Reshaping a minibinder against a DUF2283 protein

Our target is a DUF2283 domain-containing protein from Methanobrevibacter sp. TMH8: MKPNKSIDIESMYDYHFDVFGIRVKDDYEYKESVELEEGIILDFDKNDVPVALEILDASKIFDVPDKQYLSNRGPVRMSICITDELISLEVEVKVVIHNSRDIKTMDSSAINNIHAPAMKKDLASV

We start from this 94-residue minibinder: GRRTVVLQDLDDPDAVYLAELLERRSEDTVLIRVYDYDPATGRPLTSEENARVTLAKVKLDDDGRYHFAFALPPGFFGVTARAADPEAGRAFVQ

Computed backbone of the complex, before any changes:
Amino acid sequence: MKPNKSIDIESMYDYHFDVFGIRVKDDYEYKESVELEEGIILDFDKNDVPVALEILDASKIFDVPDKQYLSNRGPVRMSICITDELISLEVEVKVVIHNSRDIKTMDSSAINNIHAPAMKKDLASV
Amino acid sequence: GRRTVVLQDLDDPDAVYLAELLERRSEDTVLIRVYDYDPATGRPLTSEENARVTLAKVKLDDDGRYHFAFALPPGFFGVTARAADPEAGRAFVQ
Repeated sequence: MKPNKSIDIESMYDYHFDVFGIRVKDDYEYKESVELEEGIILDFDKNDVPVALEILDASKIFDVPDKQYLSNRGPVRMSICITDELISLEVEVKVVIHNSRDIKTMDSSAINNIHAPAMKKDLASV
Repeated sequence: GRRTVVLQDLDDPDAVYLAELLERRSEDTVLIRVYDYDPATGRPLTSEENARVTLAKVKLDDDGRYHFAFALPPGFFGVTARAADPEAGRAFVQ
């Protein structure tokens, strides 16, 4: 099954503070944030759609040996799955480590305490 | 709740935020509610309902000012800001 279209995201990385961010490119109206795990916050818009992600200590979370690999990252993919019970998240970041292409992944989940509607969404950057 | 600090964006000197401390997580991490702020009126430009909750990394720079880094969606992405008043910054993080 092919993605129907790019729902474009963009990413940022603050090298000095080791903060990684992802957001959808379209404008949205913020509603609330859910901390999935310590240091991982997922934002929702007023339609209860996930729209942004913040990851602290990102070099540790993505298990990169040097923060510069996140500064010089390639494409990012984000997959979100919400059920009645869980909010689940996976992020893939393409990196080049020692002249070898690699994919670094993080996963996070939390109980769906805000009762976000069930949904599944796959998002990608360039 | 009751602790706030005014932050100046390092990349845009006209961008000013009010950070409200919600929880201190560690020596270098705080949970904050962030408002756009008008320093001329001394009032937030964002309602509490629309203000974003985010985690921020905090560091004390060599010049004695606290710096904060966080994502601030939408439309603005990745903020590095400093406390406008060093004493207020210290009171906020301590």

The site lies mostly on the target's strands. Met12, Val19, Gly21 and the loop residue Phe17 offer nonpolar surface, as do Ile41 and Leu56. Around them are Tyr28, Tyr30, the acidic Glu35, Asp43, Glu54 and Asp57, and the basic Arg23 and Lys46. The binder meets this surface chiefly with its fifth, sixth and seventh strands and nearby loops.

All structures and binding effects here are computed, and none has been tested by experiment. Each variant is built on, and compared with, the best design so far, which we call the template. Replacements are always in the binder.

1. We begin with H67Q and A71F, a pair predicted to stabilize the complex. On the binder's sixth strand, Ala71 meets only the target's Glu54. Phenylalanine gives up a backbone hydrogen bond there but spreads over Met12, Val19, Phe20 and Gly21 as well, plausibly because glycine leaves room for a ring. Gln67 makes less contact with the target's Phe17 than histidine does. The binder also gains a salt bridge from its Arg52 to Glu54 and a backbone hydrogen bond from its Pro74 to Arg23. We cannot divide the credit, and both replacements enter the template.

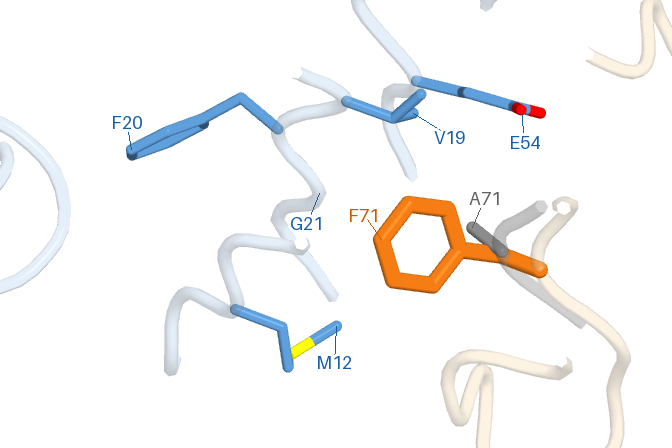
A71F beside target Met12, Val19, Phe20, Gly21 and Glu54, with the old side chain gray, the new one orange and target residues blue. Only one of the repeated predictions is pictured each time, with dashes for its possible hydrogen bonds; the text goes by what most predictions agree on, which may be fewer bonds.

2. With D14S and A69F, computed binding stays about level. Binder position 14, in a loop, has no lasting contact with the target in either form. On the sixth strand, Ala69 reaches only the target's Phe17, while phenylalanine adds Met12, Asp14 and Val19. Either that extra coverage is worth little or the serine offsets it. We keep the template.

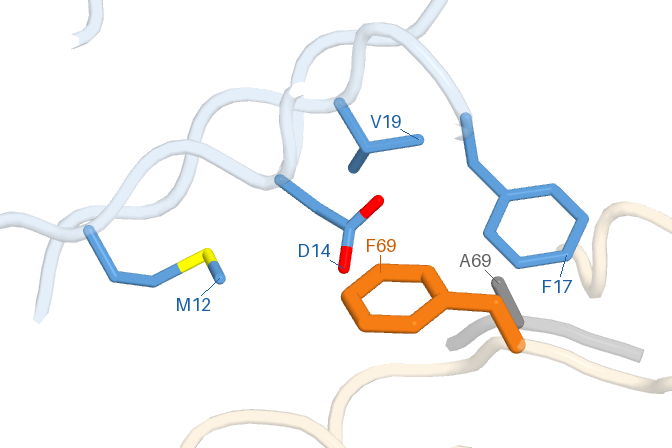
A69F with target Met12, Asp14, Phe17 and Val19.

3. Combining A69L with F70Y ranks far worse. Leu69 lies against the target's Asp14, Phe17 and Val19 but stops short of Met12, and Tyr70 loses the faint contact that phenylalanine has with Glu54. Farther off, the binder's Glu49 loses its salt bridge to Lys46, and its Val53 a backbone hydrogen bond to Tyr30. Such scattered losses suggest a shifted fit, for which either replacement could be responsible.

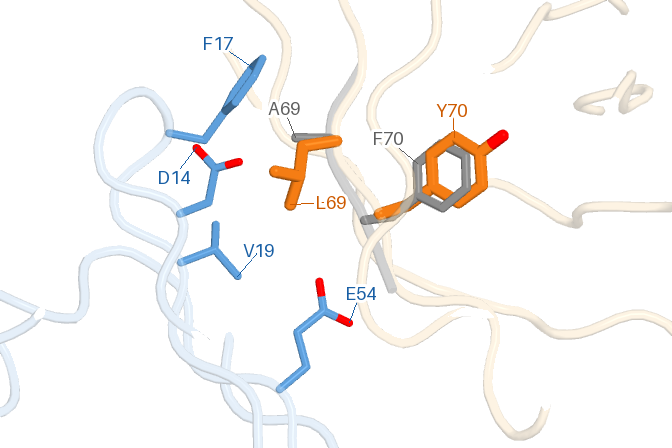
A69L and F70Y with target Asp14, Phe17, Val19 and Glu54.

4. Next come T54I and P74N, which make the binder much less likely to bind, by the model. Thr54, on the fifth strand, hydrogen bonds to the target's Glu54; isoleucine has no hydroxyl and only grazes Glu54 and Ile41. In the loop, the backbone hydrogen bond to the target's Arg23 passes from position 74 to Pro73. The salt bridges from binder Glu49 and Arg52 to target Lys46 and Glu54 also go. Losing both a polar partner and proline's rigidity may be the cost.

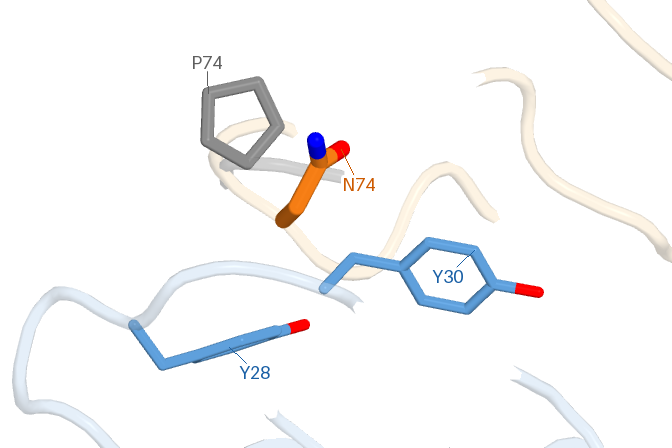
P74N near target Tyr28 and Tyr30.

5. The variant carrying V53I and P74R ranks worse. Ile53 keeps valine's hydrogen bonds to the target's Tyr30 and Ser33, which are made through the backbone. Arg74 loses proline's hydrogen bond to the target's Arg23 and only brushes that residue, which carries the same charge. The loop looks the likelier cause, although the isoleucine is not tested alone.

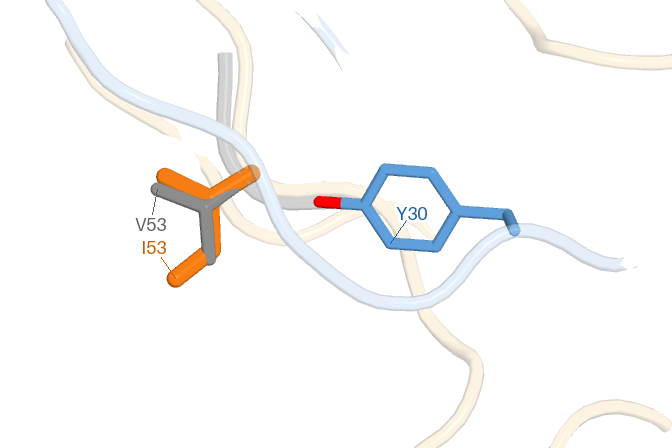
V53I beside target Tyr30.

6. Computed binding goes down with R52K and V58H. The binder's Arg52 rests on the target's Tyr30 and forms salt bridges with both Asp43 and Glu54. Lysine retains Tyr30 and the Asp43 bridge but misses Glu54, suggesting that arginine's broad charged tip is better at spanning two acids. Position 58 has only marginal contact with the target's Phe17 either way. The binder's links from Glu49 to Lys46 and from Val53 to Tyr30 are lost too.

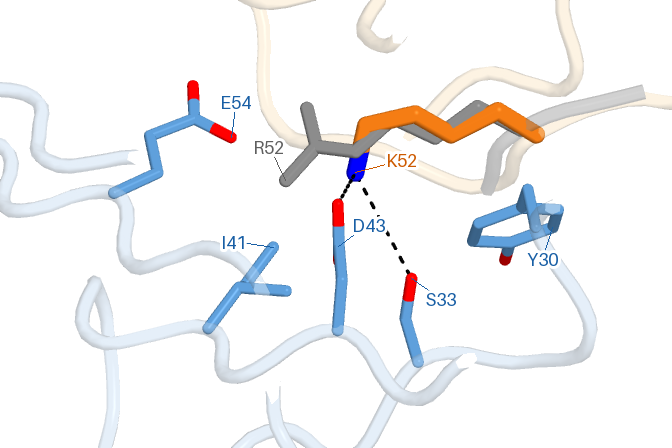
R52K among target Tyr30, Ser33, Ile41, Asp43 and Glu54.

7. N50I together with R52T ranks far worse, and the model cannot place this binder reliably. We can therefore only consider what is removed: Asn50's hydrogen bond to the target's Lys46, and Arg52's salt bridges to Asp43 and Glu54. Isoleucine is nonpolar and threonine short and uncharged, so neither is an obvious substitute on this charged surface.

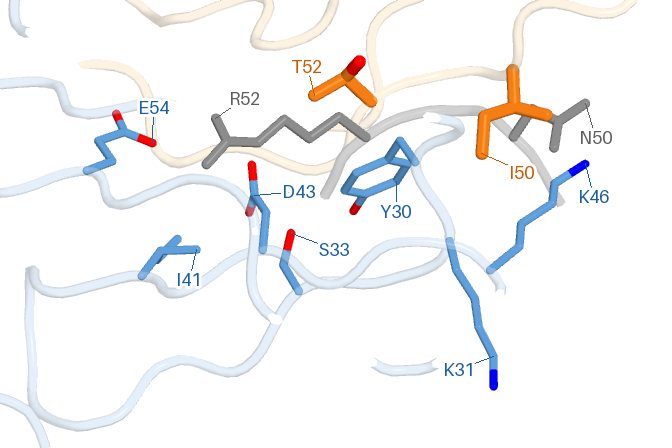
N50I and R52T with target Tyr30, Asp43, Lys46 and Glu54.

8. Now A69F is paired with D36E, and computed binding goes up. Phe69 again extends alanine's reach from the target's Phe17 to Met12, Asp14 and Val19. Position 36, on the third strand, stays clear of the target. Burying that largely nonpolar patch is a reasonable source of the gain, but the same ring brings no net benefit in variant 2. The accompanying replacement apparently matters, in a way the contacts do not explain. Both join the template.

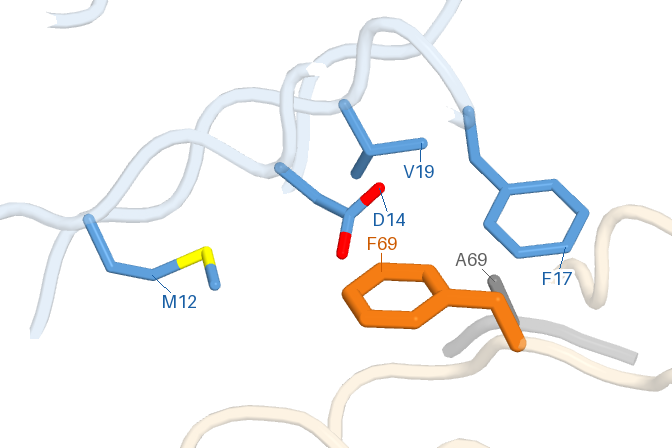
A69F against target Met12, Asp14, Phe17 and Val19.

9. With F71T and F77Y, the design is far less likely to bind, by the model, and no dependable arrangement of the complex emerges. In the template, Phe71 covers the target's Met12, Gly21 and Glu54, while Phe77 on the seventh strand covers Glu10, Ser11, Met12 and Arg23. Threonine may leave a gap, or tyrosine's hydroxyl may be hard to accommodate; we cannot tell which.

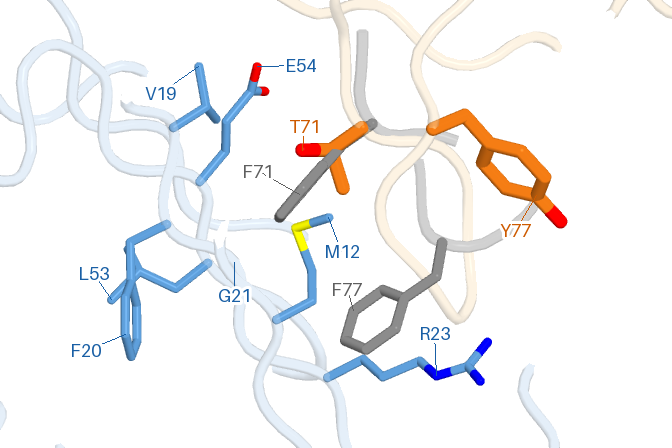
F71T and F77Y laid onto the earlier design's pose, with target Met12, Val19, Gly21, Arg23 and Glu54.

10. Introducing E49K and P73N leaves the ranking essentially unchanged. Both sit in binder loops. Lys49 gives up glutamate's salt bridge to the target's Lys46, and Asn73 meets Tyr30 where proline meets Arg23 and Ala52. The binder's Asn50 and Val53 each lose a hydrogen bond, but its Gly75 gains one to Arg23 and its Phe76 reaches Met12. These gains may balance the losses. The template stands.

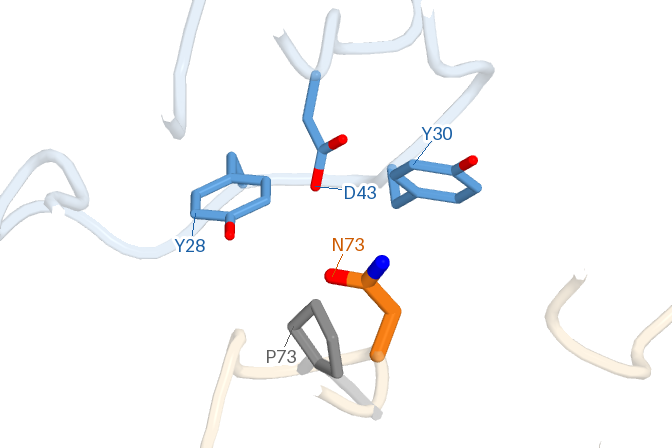
P73N with target Tyr28, Tyr30 and Asp43, the old binder laid onto the new pose.

11. Q67L, on its own, is predicted to destabilize the complex. Leucine has no more purchase on the target's Phe17 than glutamine, so the added hydrophobicity finds little to bury. Elsewhere the binder's Asn50 loses its hydrogen bond to Lys46, Arg52 its close fit against Asp43, and Val53 its hydrogen bond to Tyr30. The local contacts do not account for these changes.

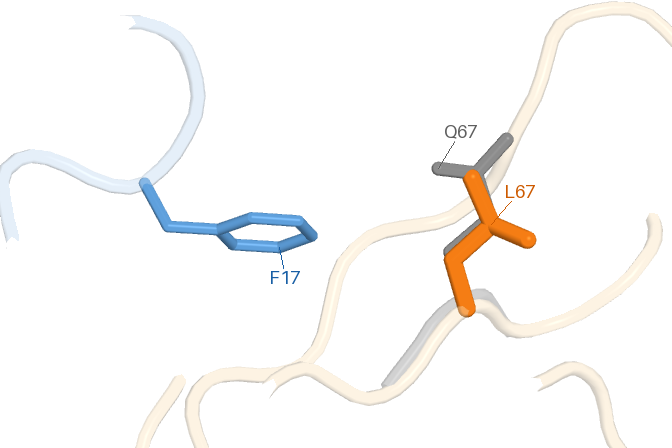
Q67L beside target Phe17.

12. We turn to L55K and G75Y, which rank worse. Leu55, on the fifth strand, nestles against the target's Gly39, Ile41 and Leu56. Lysine keeps Leu56 and trades the others for salt bridges with Glu35 and Glu38. Position 75 makes no steady contact as glycine or tyrosine. Like charges also approach, binder Asp28 to target Asp57 and binder Lys59 to target Lys67. The new salt bridges may not repay the lost nonpolar fit, though removing a loop glycine could also contribute.

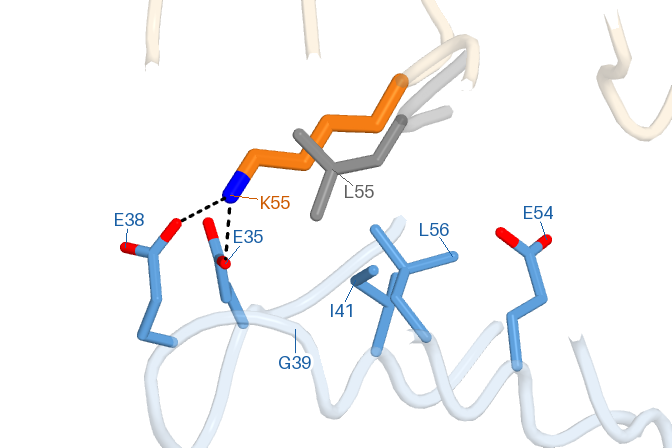
L55K among target Glu35, Glu38, Gly39, Ile41 and Leu56.

13. Computed binding falls sharply with F69L and F77L. Leu69 holds the target's Asp14, Phe17 and Val19 but loses Met12. Leu77 retains just a glancing contact with Met12, where phenylalanine also covers Glu10, Ser11 and Arg23. Both rings flank the same methionine, and the smaller side chains probably leave this region poorly covered.

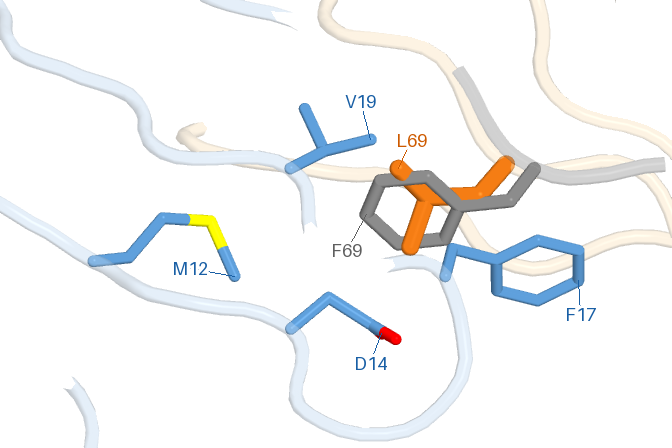
F69L with target Met12, Asp14, Phe17 and Val19.

14. The pair V53K and K57W ranks far worse, leaving the binder's position on the target uncertain. In the template, Lys57 lies along the target's Phe17 and Leu56 and ends in a salt bridge to Asp57, a charge pairing that tryptophan cannot supply. Lysine at 53 could in principle keep valine's backbone hydrogen bonds, but it favors a strand less. Either replacement might be disruptive.

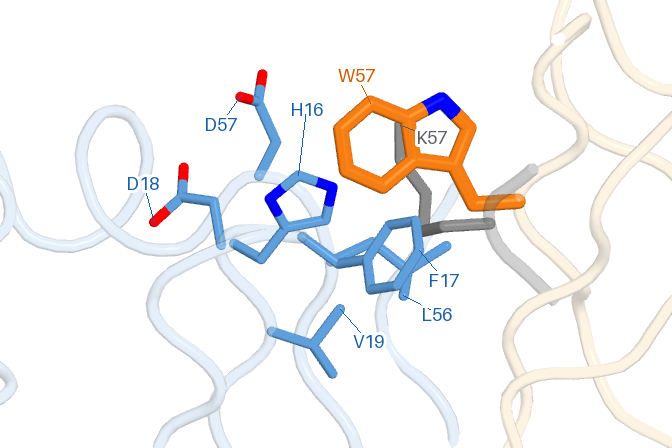
K57W near target His16, Phe17, Val19, Leu56 and Asp57.

15. The single replacement F71M is predicted to stabilize the complex. Methionine keeps the contacts with the target's Gly21 and Glu54 and gives up Met12, which the binder's Phe69 and Phe77 still cover. The gain belongs to this replacement, despite its reduced reach. Perhaps a flexible side chain fits more easily than a third ring, now that Phe69 is present. Met71 goes into the template.

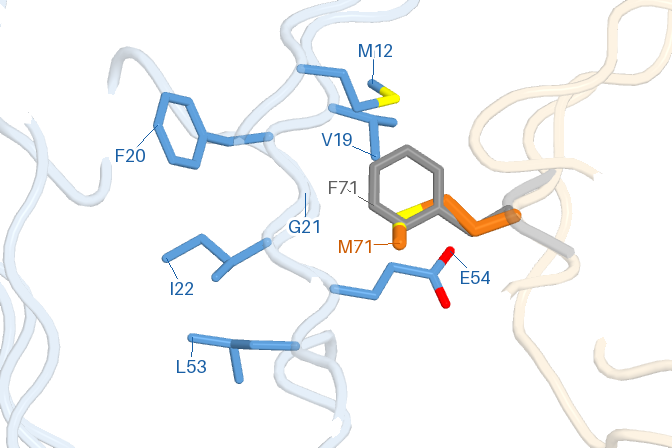
F71M with target Met12, Val19, Gly21 and Glu54.

16. V58E with F77W is predicted to destabilize the complex substantially. Trp77 meets the same target residues as phenylalanine, Glu10 through Met12 and Gly21 through Arg23. Glu58 loses only valine's slight contact with the target's Phe17. These contacts do not explain so large a drop; the bulkier ring may be strained, or the new charge may unsettle the binder's fifth strand.

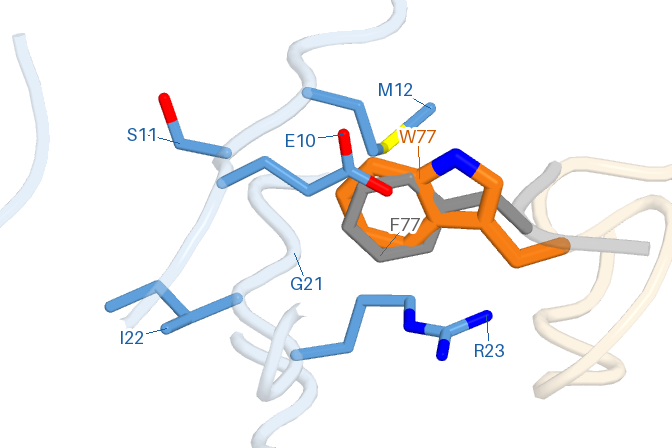
F77W against target Glu10, Ser11, Met12, Gly21, Ile22 and Arg23.

17. With R52N and F69L, computed binding goes down steeply. Asn52 still touches the target's Tyr30 but forms neither salt bridge, and Leu69 once more falls short of Met12. The binder's Leu55 gains contact with Gly39 and a backbone hydrogen bond to Glu54, apparently too little to compensate. Both losses echo earlier variants, and their shares remain unresolved.

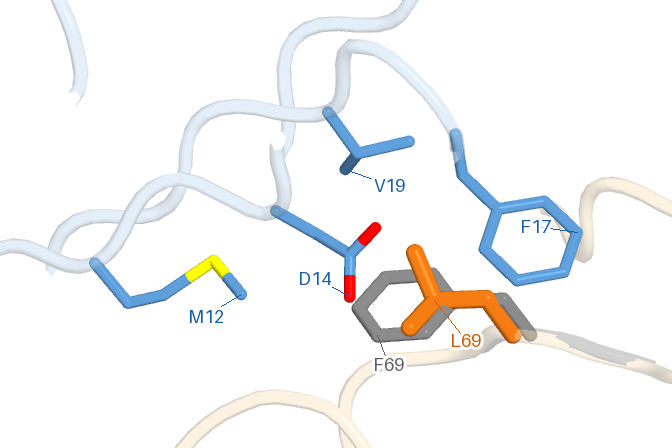
F69L beside target Met12, Asp14, Phe17 and Val19.

The best design overall is variant 15, which carries D36E, H67Q, A69F and A71M. It ranks far better than the starting design, and its interface is predicted with confidence: GRRTVVLQDLDDPDAVYLAELLERRSEDTVLIRVYEYDPATGRPLTSEENARVTLAKVKLDDDGRYQFFFMLPPGFFGVTARAADPEAGRAFVQ

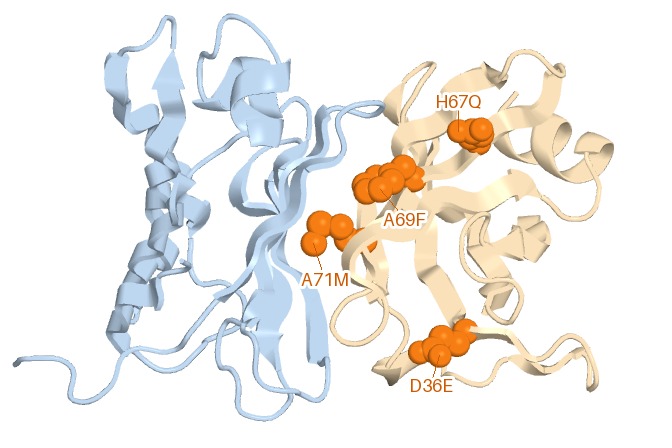
The whole final complex, with the target pale blue, the binder pale orange and side chains that differ from the start as orange spheres.

So what does this target want? The predictions favor well-fitted nonpolar cover over its Met12, Phe17, Val19 and Gly21, supplied by phenylalanines at binder positions 69 and 77 and a flexible methionine at 71. Every variant with leucine at 69, or with leucine, tyrosine or tryptophan at 77, ranks far worse, though each also carries a second replacement.

Along the fifth strand, the predictions favor Arg52 spanning the target's Asp43 and Glu54, the hydroxyl of Thr54 toward Glu54, nonpolar Leu55 against Ile41 and Leu56, and Lys57 paired with Asp57. The binder's Val53 and Pro74 add backbone hydrogen bonds, and its Arg25, Asn50 and Lys59 provide further polar links to the target's Glu35, Lys46 and His16.

The models argue against shortening Arg52, trading Leu55 for a charge, replacing Pro74, or putting leucine at 67, where it has little to bury. Only the preferences for Met71 over phenylalanine and Gln67 over leucine rest on single replacements; the others are inferred from pairs or from the modeled contacts.